The target was a thioredoxin family protein from Alkalibacillus.

Target sequence: MSQTETLQSIEEVRAFVAENDHALLFISSQGCSVCSALWPRIQDELETYDNIALGYVDVDEVKEVSGEYLVFTAPITLVFQNQKEVMREDRFIRIEAFSEKMDLMLT

Starting antibody Fv, numbered sequentially along each chain: VH: DVQLKQSGPGLVQPSQSLSITCTVSGFDLSNFRIHWVRQSPGKGLEWLGVIRVNGNTNYNAAFISRLTISKDNSKSQVFFKMNSLQANDTGIYYCGRLPSQKESGYWGQGTSVTVSS VL: DIQMTQTTSSLSASLGDRVTISCRASQDIGQGVNWYQQKPDGTVKLLIYYTSKLASGVPSRFSGSGSGTDYSLTISNLEQEDIATYFCQQDYSPPKTFGGGTKLEIK

Here is the predicted structure of the unmutated complex.
Amino acid sequence: MSQTETLQSIEEVRAFVAENDHALLFISSQGCSVCSALWPRIQDELETYDNIALGYVDVDEVKEVSGEYLVFTAPITLVFQNQKEVMREDRFIRIEAFSEKMDLMLT
Amino acid sequence: DVQLKQSGPGLVQPSQSLSITCTVSGFDLSNFRIHWVRQSPGKGLEWLGVIRVNGNTNYNAAFISRLTISKDNSKSQVFFKMNSLQANDTGIYYCGRLPSQKESGYWGQGTSVTVSS
Amino acid sequence: DIQMTQTTSSLSASLGDRVTISCRASQDIGQGVNWYQQKPDGTVKLLIYYTSKLASGVPSRFSGSGSGTDYSLTISNLEQEDIATYFCQQDYSPPKTFGGGTKLEIK
Repeated sequence: MSQTETLQSIEEVRAFVAENDHALLFISSQGCSVCSALWPRIQDELETYDNIALGYVDVDEVKEVSGEYLVFTAPITLVFQNQKEVMREDRFIRIEAFSEKMDLMLT
Repeated sequence: DVQLKQSGPGLVQPSQSLSITCTVSGFDLSNFRIHWVRQSPGKGLEWLGVIRVNGNTNYNAAFISRLTISKDNSKSQVFFKMNSLQANDTGIYYCGRLPSQKESGYWGQGTSVTVSS
Repeated sequence: DIQMTQTTSSLSASLGDRVTISCRASQDIGQGVNWYQQKPDGTVKLLIYYTSKLASGVPSRFSGSGSGTDYSLTISNLEQEDIATYFCQQDYSPPKTFGGGTKLEIK
């Protein structure tokens, strides 16, 4: 089962990326209905993996994420492998295509 | 050439199980997801589920309680089993290698299933 | 679930005509639309993927377009072999969902 965290500071975000060989950041904003619909779908697609950590970030609470990770819209899904960003998806993420890439990366 | 060939019974009694085998050729089953879709007069085309390359499955919530998809990569075979069939499960059942980020649109020939007493 | 609506269930046209088949999604699906042809014998073939990309071996008289919630398949210069039922399918978010189909007949 994948591990899920809510990250509440830029220090927590940096540690999360540094401490996990595979890390996913879901960057949301307040009042984002697309974000509310998308986050559970991403969690569902990755729930069977135990080698990826999933992090939720509200950009309105952690404003530094915008500048540090070049996030200018919400939602944005970032995937890191050994601290390197390897995938970036916006609100038009195609869930099956995304999970196909994740299956290849994580198995 | 990519082919998906289906076998299995066409006539099923109410409350019984449906089993279909989809045998693939022209590609390595360990590298591709295989989807199942049915076509019925009442509901048209419905996606039923998928078996992923790692063997994990995702099922349509409407079918999850009675559907099992499995595979044997060494035999190039995908197995579909659905329990407790009723008359409204009558239709044509397809396996397929469907598009995602890239072109893929290979369907089996279909298995016609009639649920009758 | 995302609903896909093809309001035209059947249409008749003459050889050489140009026809357009419409499909509407219940939400913005980010151009995640595929089009399929089902021949009378039940065989199913991919025509168009990702709204407008022509599948291998499909004649260039087939084209797709659209954005947001509104998508269409256009068949120019109709030929006898185009007698079939045409389905749109969204590939944005699971479960995959299909339109009700548009049956095309040649007068």

All structures and binding effects were computed, and none was tested experimentally.

## Design 1: heavy 33 and 54

Heavy R33K + N54L was predicted to bind far worse than the starting antibody. Heavy R33 had formed salt bridges with target E96 and D103, and heavy N54 had hydrogen-bonded to target Y49. The variant could not be placed reliably, so its new contacts were unknown.

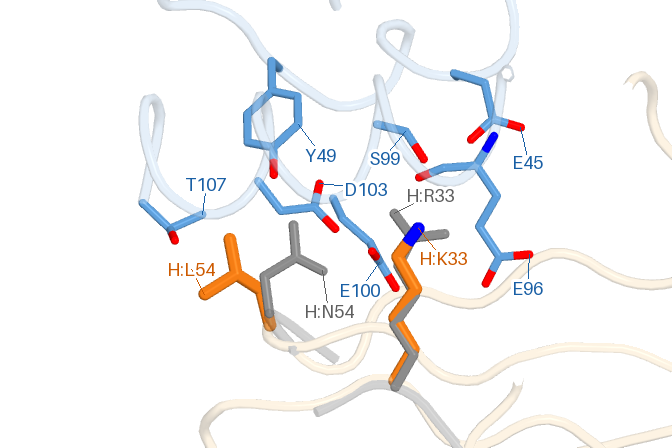
Heavy R33K + N54L overlaid on the earlier pose, with old side chains gray, new ones orange and target residues, including Y49, E96 and D103, blue. Here and below, any dashes link polar atoms that lie close in one sampled model; a bond that most other predictions lack is treated as absent in the text.

## Design 2: heavy 100 and 101

In silico, heavy S100V + Q101W greatly underperformed the start. The original serine and glutamine had hydrogen-bonded to target E100 and K101, respectively. Bulkier, less polar replacements may have disrupted that fit, but no dependable model of the complex emerged.

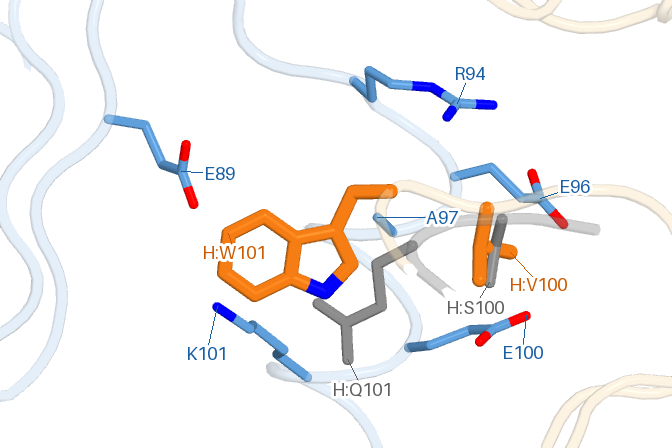
Heavy S100V + Q101W with target A97, E100 and K101.

## Design 3: light 50 and 91

Light Y50T + D91S was also predicted to bind much worse than the start. Light Y50 had rested against target R94, while light D91 lay near the similarly charged target E96. Removing that possible repulsion did not rescue the pair, and the resulting binding mode was uncertain.

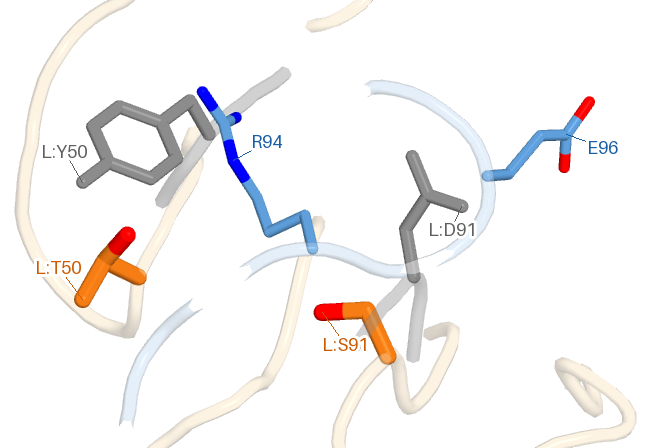
Light Y50T + D91S overlaid on the earlier pose, with target R94 and E96.

## Design 4: heavy 58 and 100

With heavy N58G + S100T, predicted binding was far worse, and the start remained the running best. Heavy N58 had only grazed target E45, whereas heavy S100 had contacted target A97 and E100. Threonine retained a hydroxyl, and without a trustworthy pose the size of the loss went unexplained.

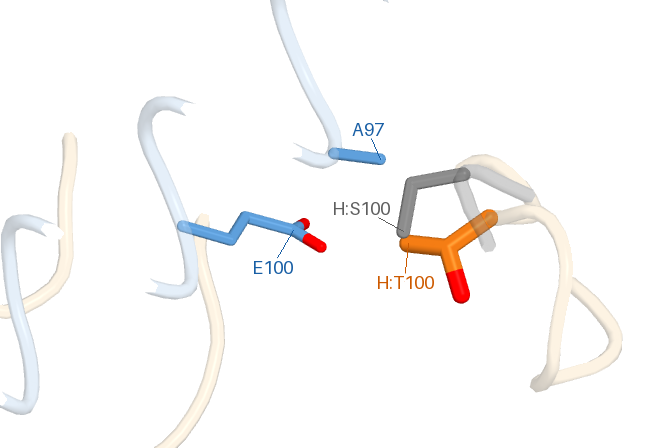
Heavy S100T overlaid on the earlier pose, with target A97 and E100.

## Design 5: heavy 53 and 101

Heavy V53I + Q101Y outperformed the start in silico and became the running best. Heavy I53 stayed against target D103 and also reached L104. Heavy Y101 gave up glutamine's hydrogen bond to target K101 but lay along E100, K101 and L104. Better coverage of that hydrophobic leucine plausibly helped, though neither substitution was isolated. Heavy N58 also gained a hydrogen bond to target E45.

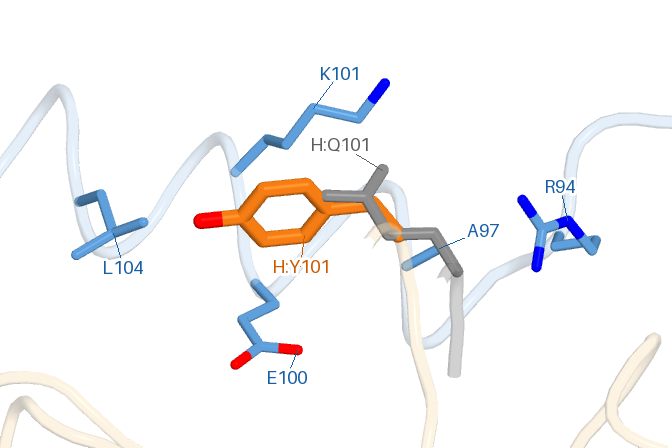
Heavy Q101Y with target E100, K101 and L104.

## Design 6: heavy 101 and light 28

Heavy Y101S + light D28E left predicted binding about level with design 5 and was not kept. The serine touched only target K101, losing E100 and L104, while light E28 added a salt bridge with target R91. The changes may have offset each other, or both may have mattered little.

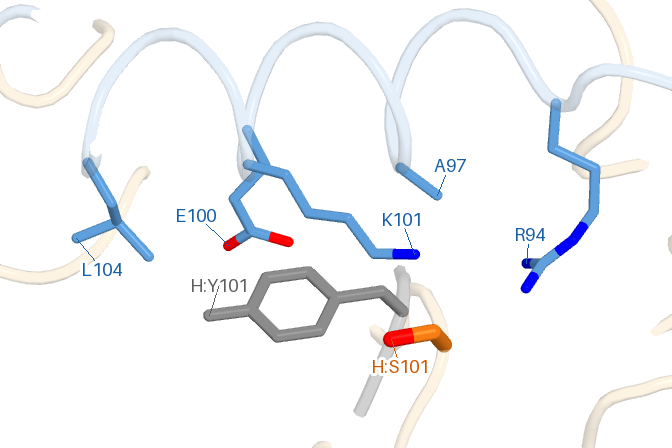
Heavy Y101S with target E100, K101 and L104.

## Design 7: heavy 58 and light 32

Heavy N58R + light G32N was predicted to bind better than design 5, and both substitutions were carried forward. Heavy R58 exchanged a hydrogen bond to target E45 for a salt bridge with D44. Light N32 hydrogen-bonded to the backbone of target I95, where glycine had merely brushed R94. Target E45 also switched its salt bridge from heavy R52 to heavy R33. Added positive charge facing an acidic helix, the new backbone bond, or both could explain the gain.

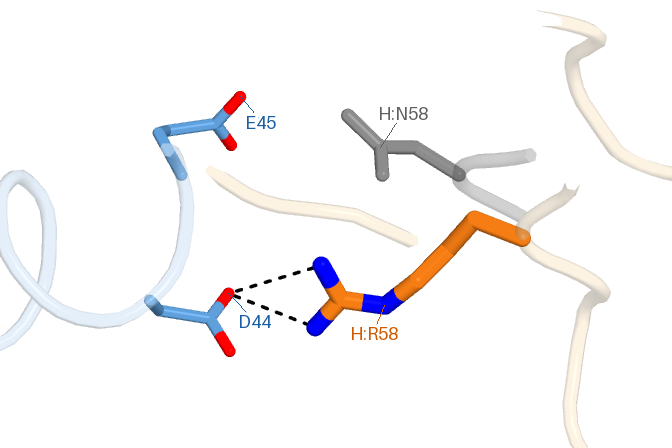
Heavy N58R with target D44 and E45.

## Design 8: light 32 and 92

Light N32W + Y92M underperformed design 7 by a wide margin in silico. Light W32 pressed against target L38 and I93 but lost the I95 backbone bond. Light Y92, which by then hydrogen-bonded to target A37 and R41 and lay against I95, gave way to a methionine contacting only A37. Hydrophobic packing apparently could not replace the lost interactions.

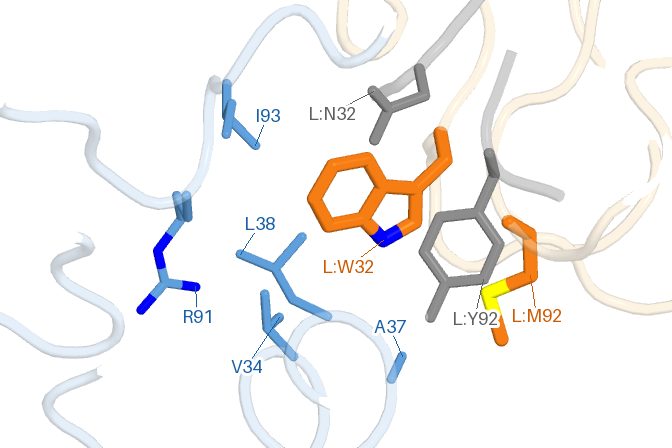
Light N32W + Y92M with target A37, L38 and I93, the old binder overlaid on the new pose.

## Design 9: light 50 and 93

Predicted binding was much worse for light Y50F + S93D than for the running best. Lacking the hydroxyl, light F50 stayed against target R94 but lost its packing and hydrogen bond with F92. Light D93 gained a salt bridge with target R41, yet heavy H35 lost its hydrogen bond to target E96. The losses seemed to outweigh the new charge pair.

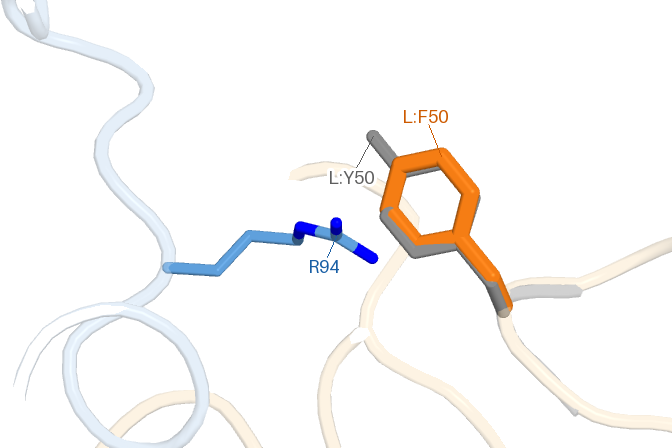
Light Y50F with target R94, the old binder overlaid on the new pose.

## Design 10: heavy 52 and light 92

Heavy R52Y + light Y92S was predicted to bind worse than design 7. Heavy Y52 still touched target D103, but without arginine's salt bridge there or its hydrogen bonds to E45 and S99. Light S92 retained only a bond from its backbone to target R41. Lost charge pairing and reduced packing were both plausible causes.

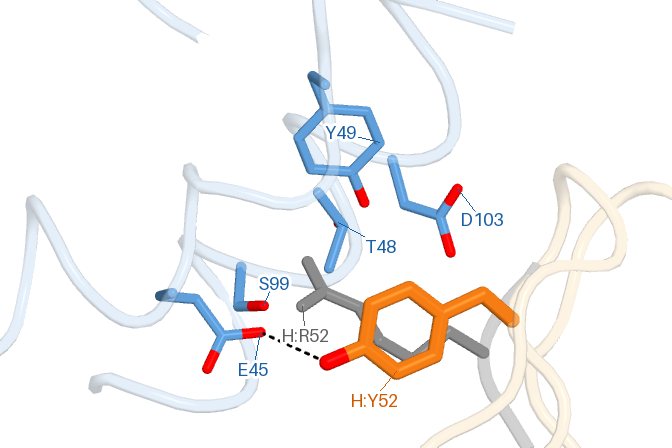
Heavy R52Y with target E45, S99 and D103.

## Design 11: heavy 33 and 52

In silico, heavy R33Y + R52W underperformed the running best. Between them, the arginines had engaged target E45, E96 and D103. The aromatic replacements instead met target L70 and R88, among other residues, in a different pose, suggesting that positive charge had helped hold the antibody over the acidic patch.

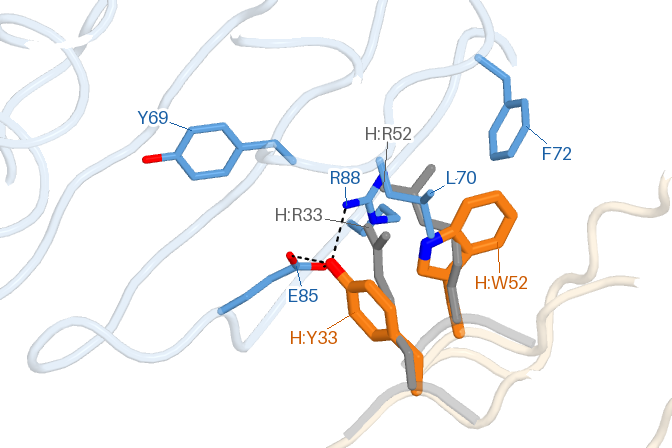
Heavy R33Y + R52W with target L70, F72, E85 and R88, the old binder overlaid on the new pose.

## Design 12: heavy 31 and 33

Heavy N31R + R33K was predicted to bind far worse than design 7. Heavy R31 lost asparagine's packing with target L104 and scarcely reached E100. Heavy K33 kept salt bridges with target E45 and E96, but not D103. Lysine's single amino group may not span the patch as arginine's broad guanidinium did, although the substitution at heavy 31 could also have been responsible.

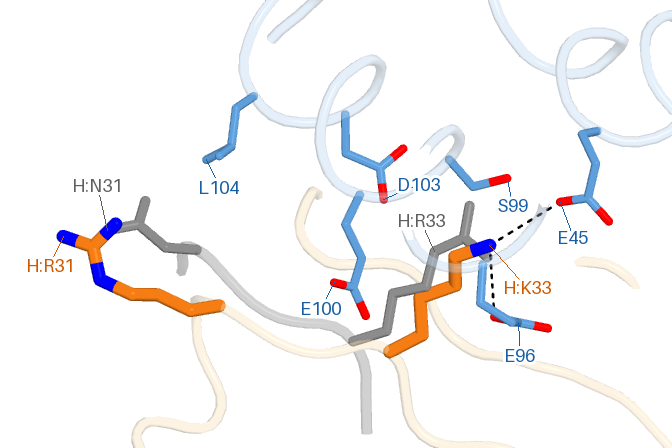
Heavy N31R + R33K with target E45, E96, D103 and L104.

## Design 13: heavy 33 and light 91

Heavy R33L + light D91P severely underperformed the running best in silico. The pose changed, leaving heavy L33 against target Y49 and D50, and light P91 in marginal contact with target Q81 rather than beside E96. Loss of the arginine's salt bridges probably contributed, and proline may have distorted the light-chain loop.

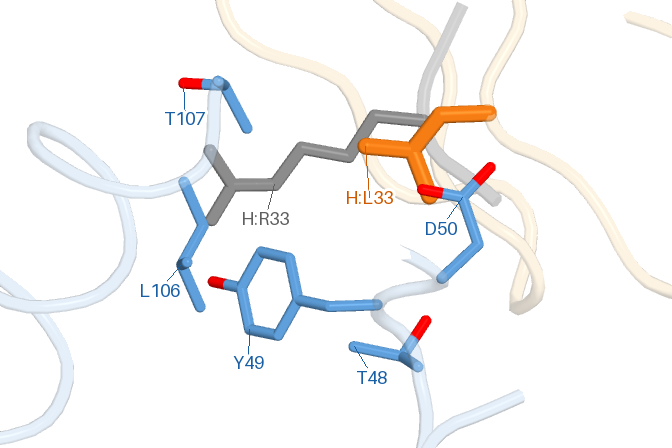
Heavy R33L with target Y49 and D50, the old binder overlaid on the new pose.

## Design 14: heavy 100 and light 92

Heavy S100G + light Y92W was predicted to bind better than design 7 and replaced it as the running best. Light W92 lost tyrosine's hydrogen bond to target A37, but its larger ring covered A37, L38, R41 and I95. Heavy G100 bonded through its backbone to target R94, which serine had only skimmed. Broader packing and a less crowded loop may both have helped; the latter would fit the results with valine and threonine at heavy 100.

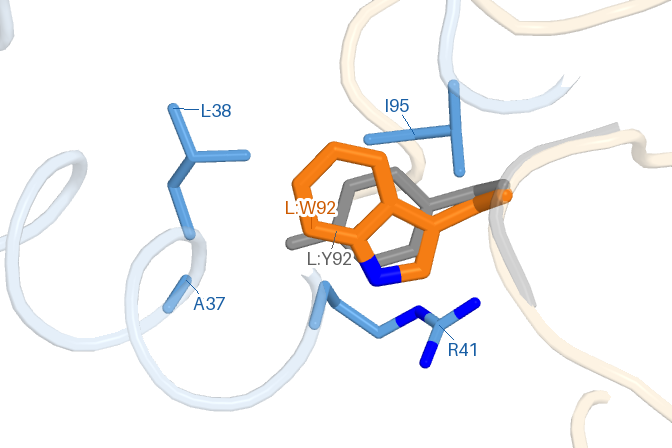
Light Y92W with target A37, L38, R41 and I95.

## Design 15: heavy 99 and light 94

With heavy P99K + light P94R, the antibody was predicted to bind far worse than design 14. Both prolines had made little contact. Light R94 formed salt bridges with target D44 and E45, but heavy K99, despite a backbone bond to target R94, brought a like charge close to it. Light W92 also lost its bond to target R41. Repulsion or reduced loop rigidity may have outweighed the gains.

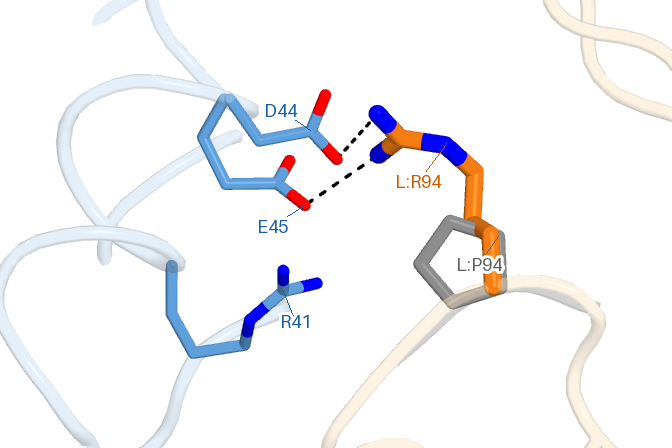
Light P94R with target R41, D44 and E45.

## What the predictions favored

Design 14 was the best overall and was predicted to bind far better than the start. It carried heavy V53I + N58R + S100G + Q101Y and light G32N + Y92W.

Final sequence: VH: DVQLKQSGPGLVQPSQSLSITCTVSGFDLSNFRIHWVRQSPGKGLEWLGVIRINGNTRYNAAFISRLTISKDNSKSQVFFKMNSLQANDTGIYYCGRLPGYKESGYWGQGTSVTVSS VL: DIQMTQTTSSLSASLGDRVTISCRASQDIGQNVNWYQQKPDGTVKLLIYYTSKLASGVPSRFSGSGSGTDYSLTISNLEQEDIATYFCQQDWSPPKTFGGGTKLEIK

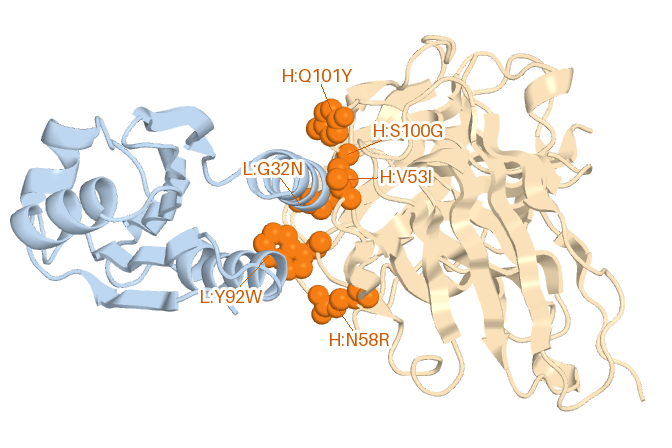
The final complex, with the target pale blue, the binder pale orange and side chains differing from the start as orange spheres.

Because substitutions came in pairs, preferences at single positions remained inferences. The predictions favored arginines at heavy 33, 52 and 58, facing the acidic target residues D44, E45, E96 and D103, with heavy H35 and light K96 also engaging target E96. They favored glycine at heavy 100, and isoleucine at heavy 53 and, less clearly, tyrosine at heavy 101 over target L104. On the light chain, they favored tryptophan at 92 against target A37, L38, R41 and I95, with asparagine at 32 and tyrosine at 50 hydrogen-bonding to the target backbone between F92 and I95.

The predictions argued against replacing heavy R33, even with lysine, placing branched residues at heavy 100, or removing the hydrogen-bonding groups at light 32 and 50. New salt bridges did not ensure better predicted binding when established contacts were lost.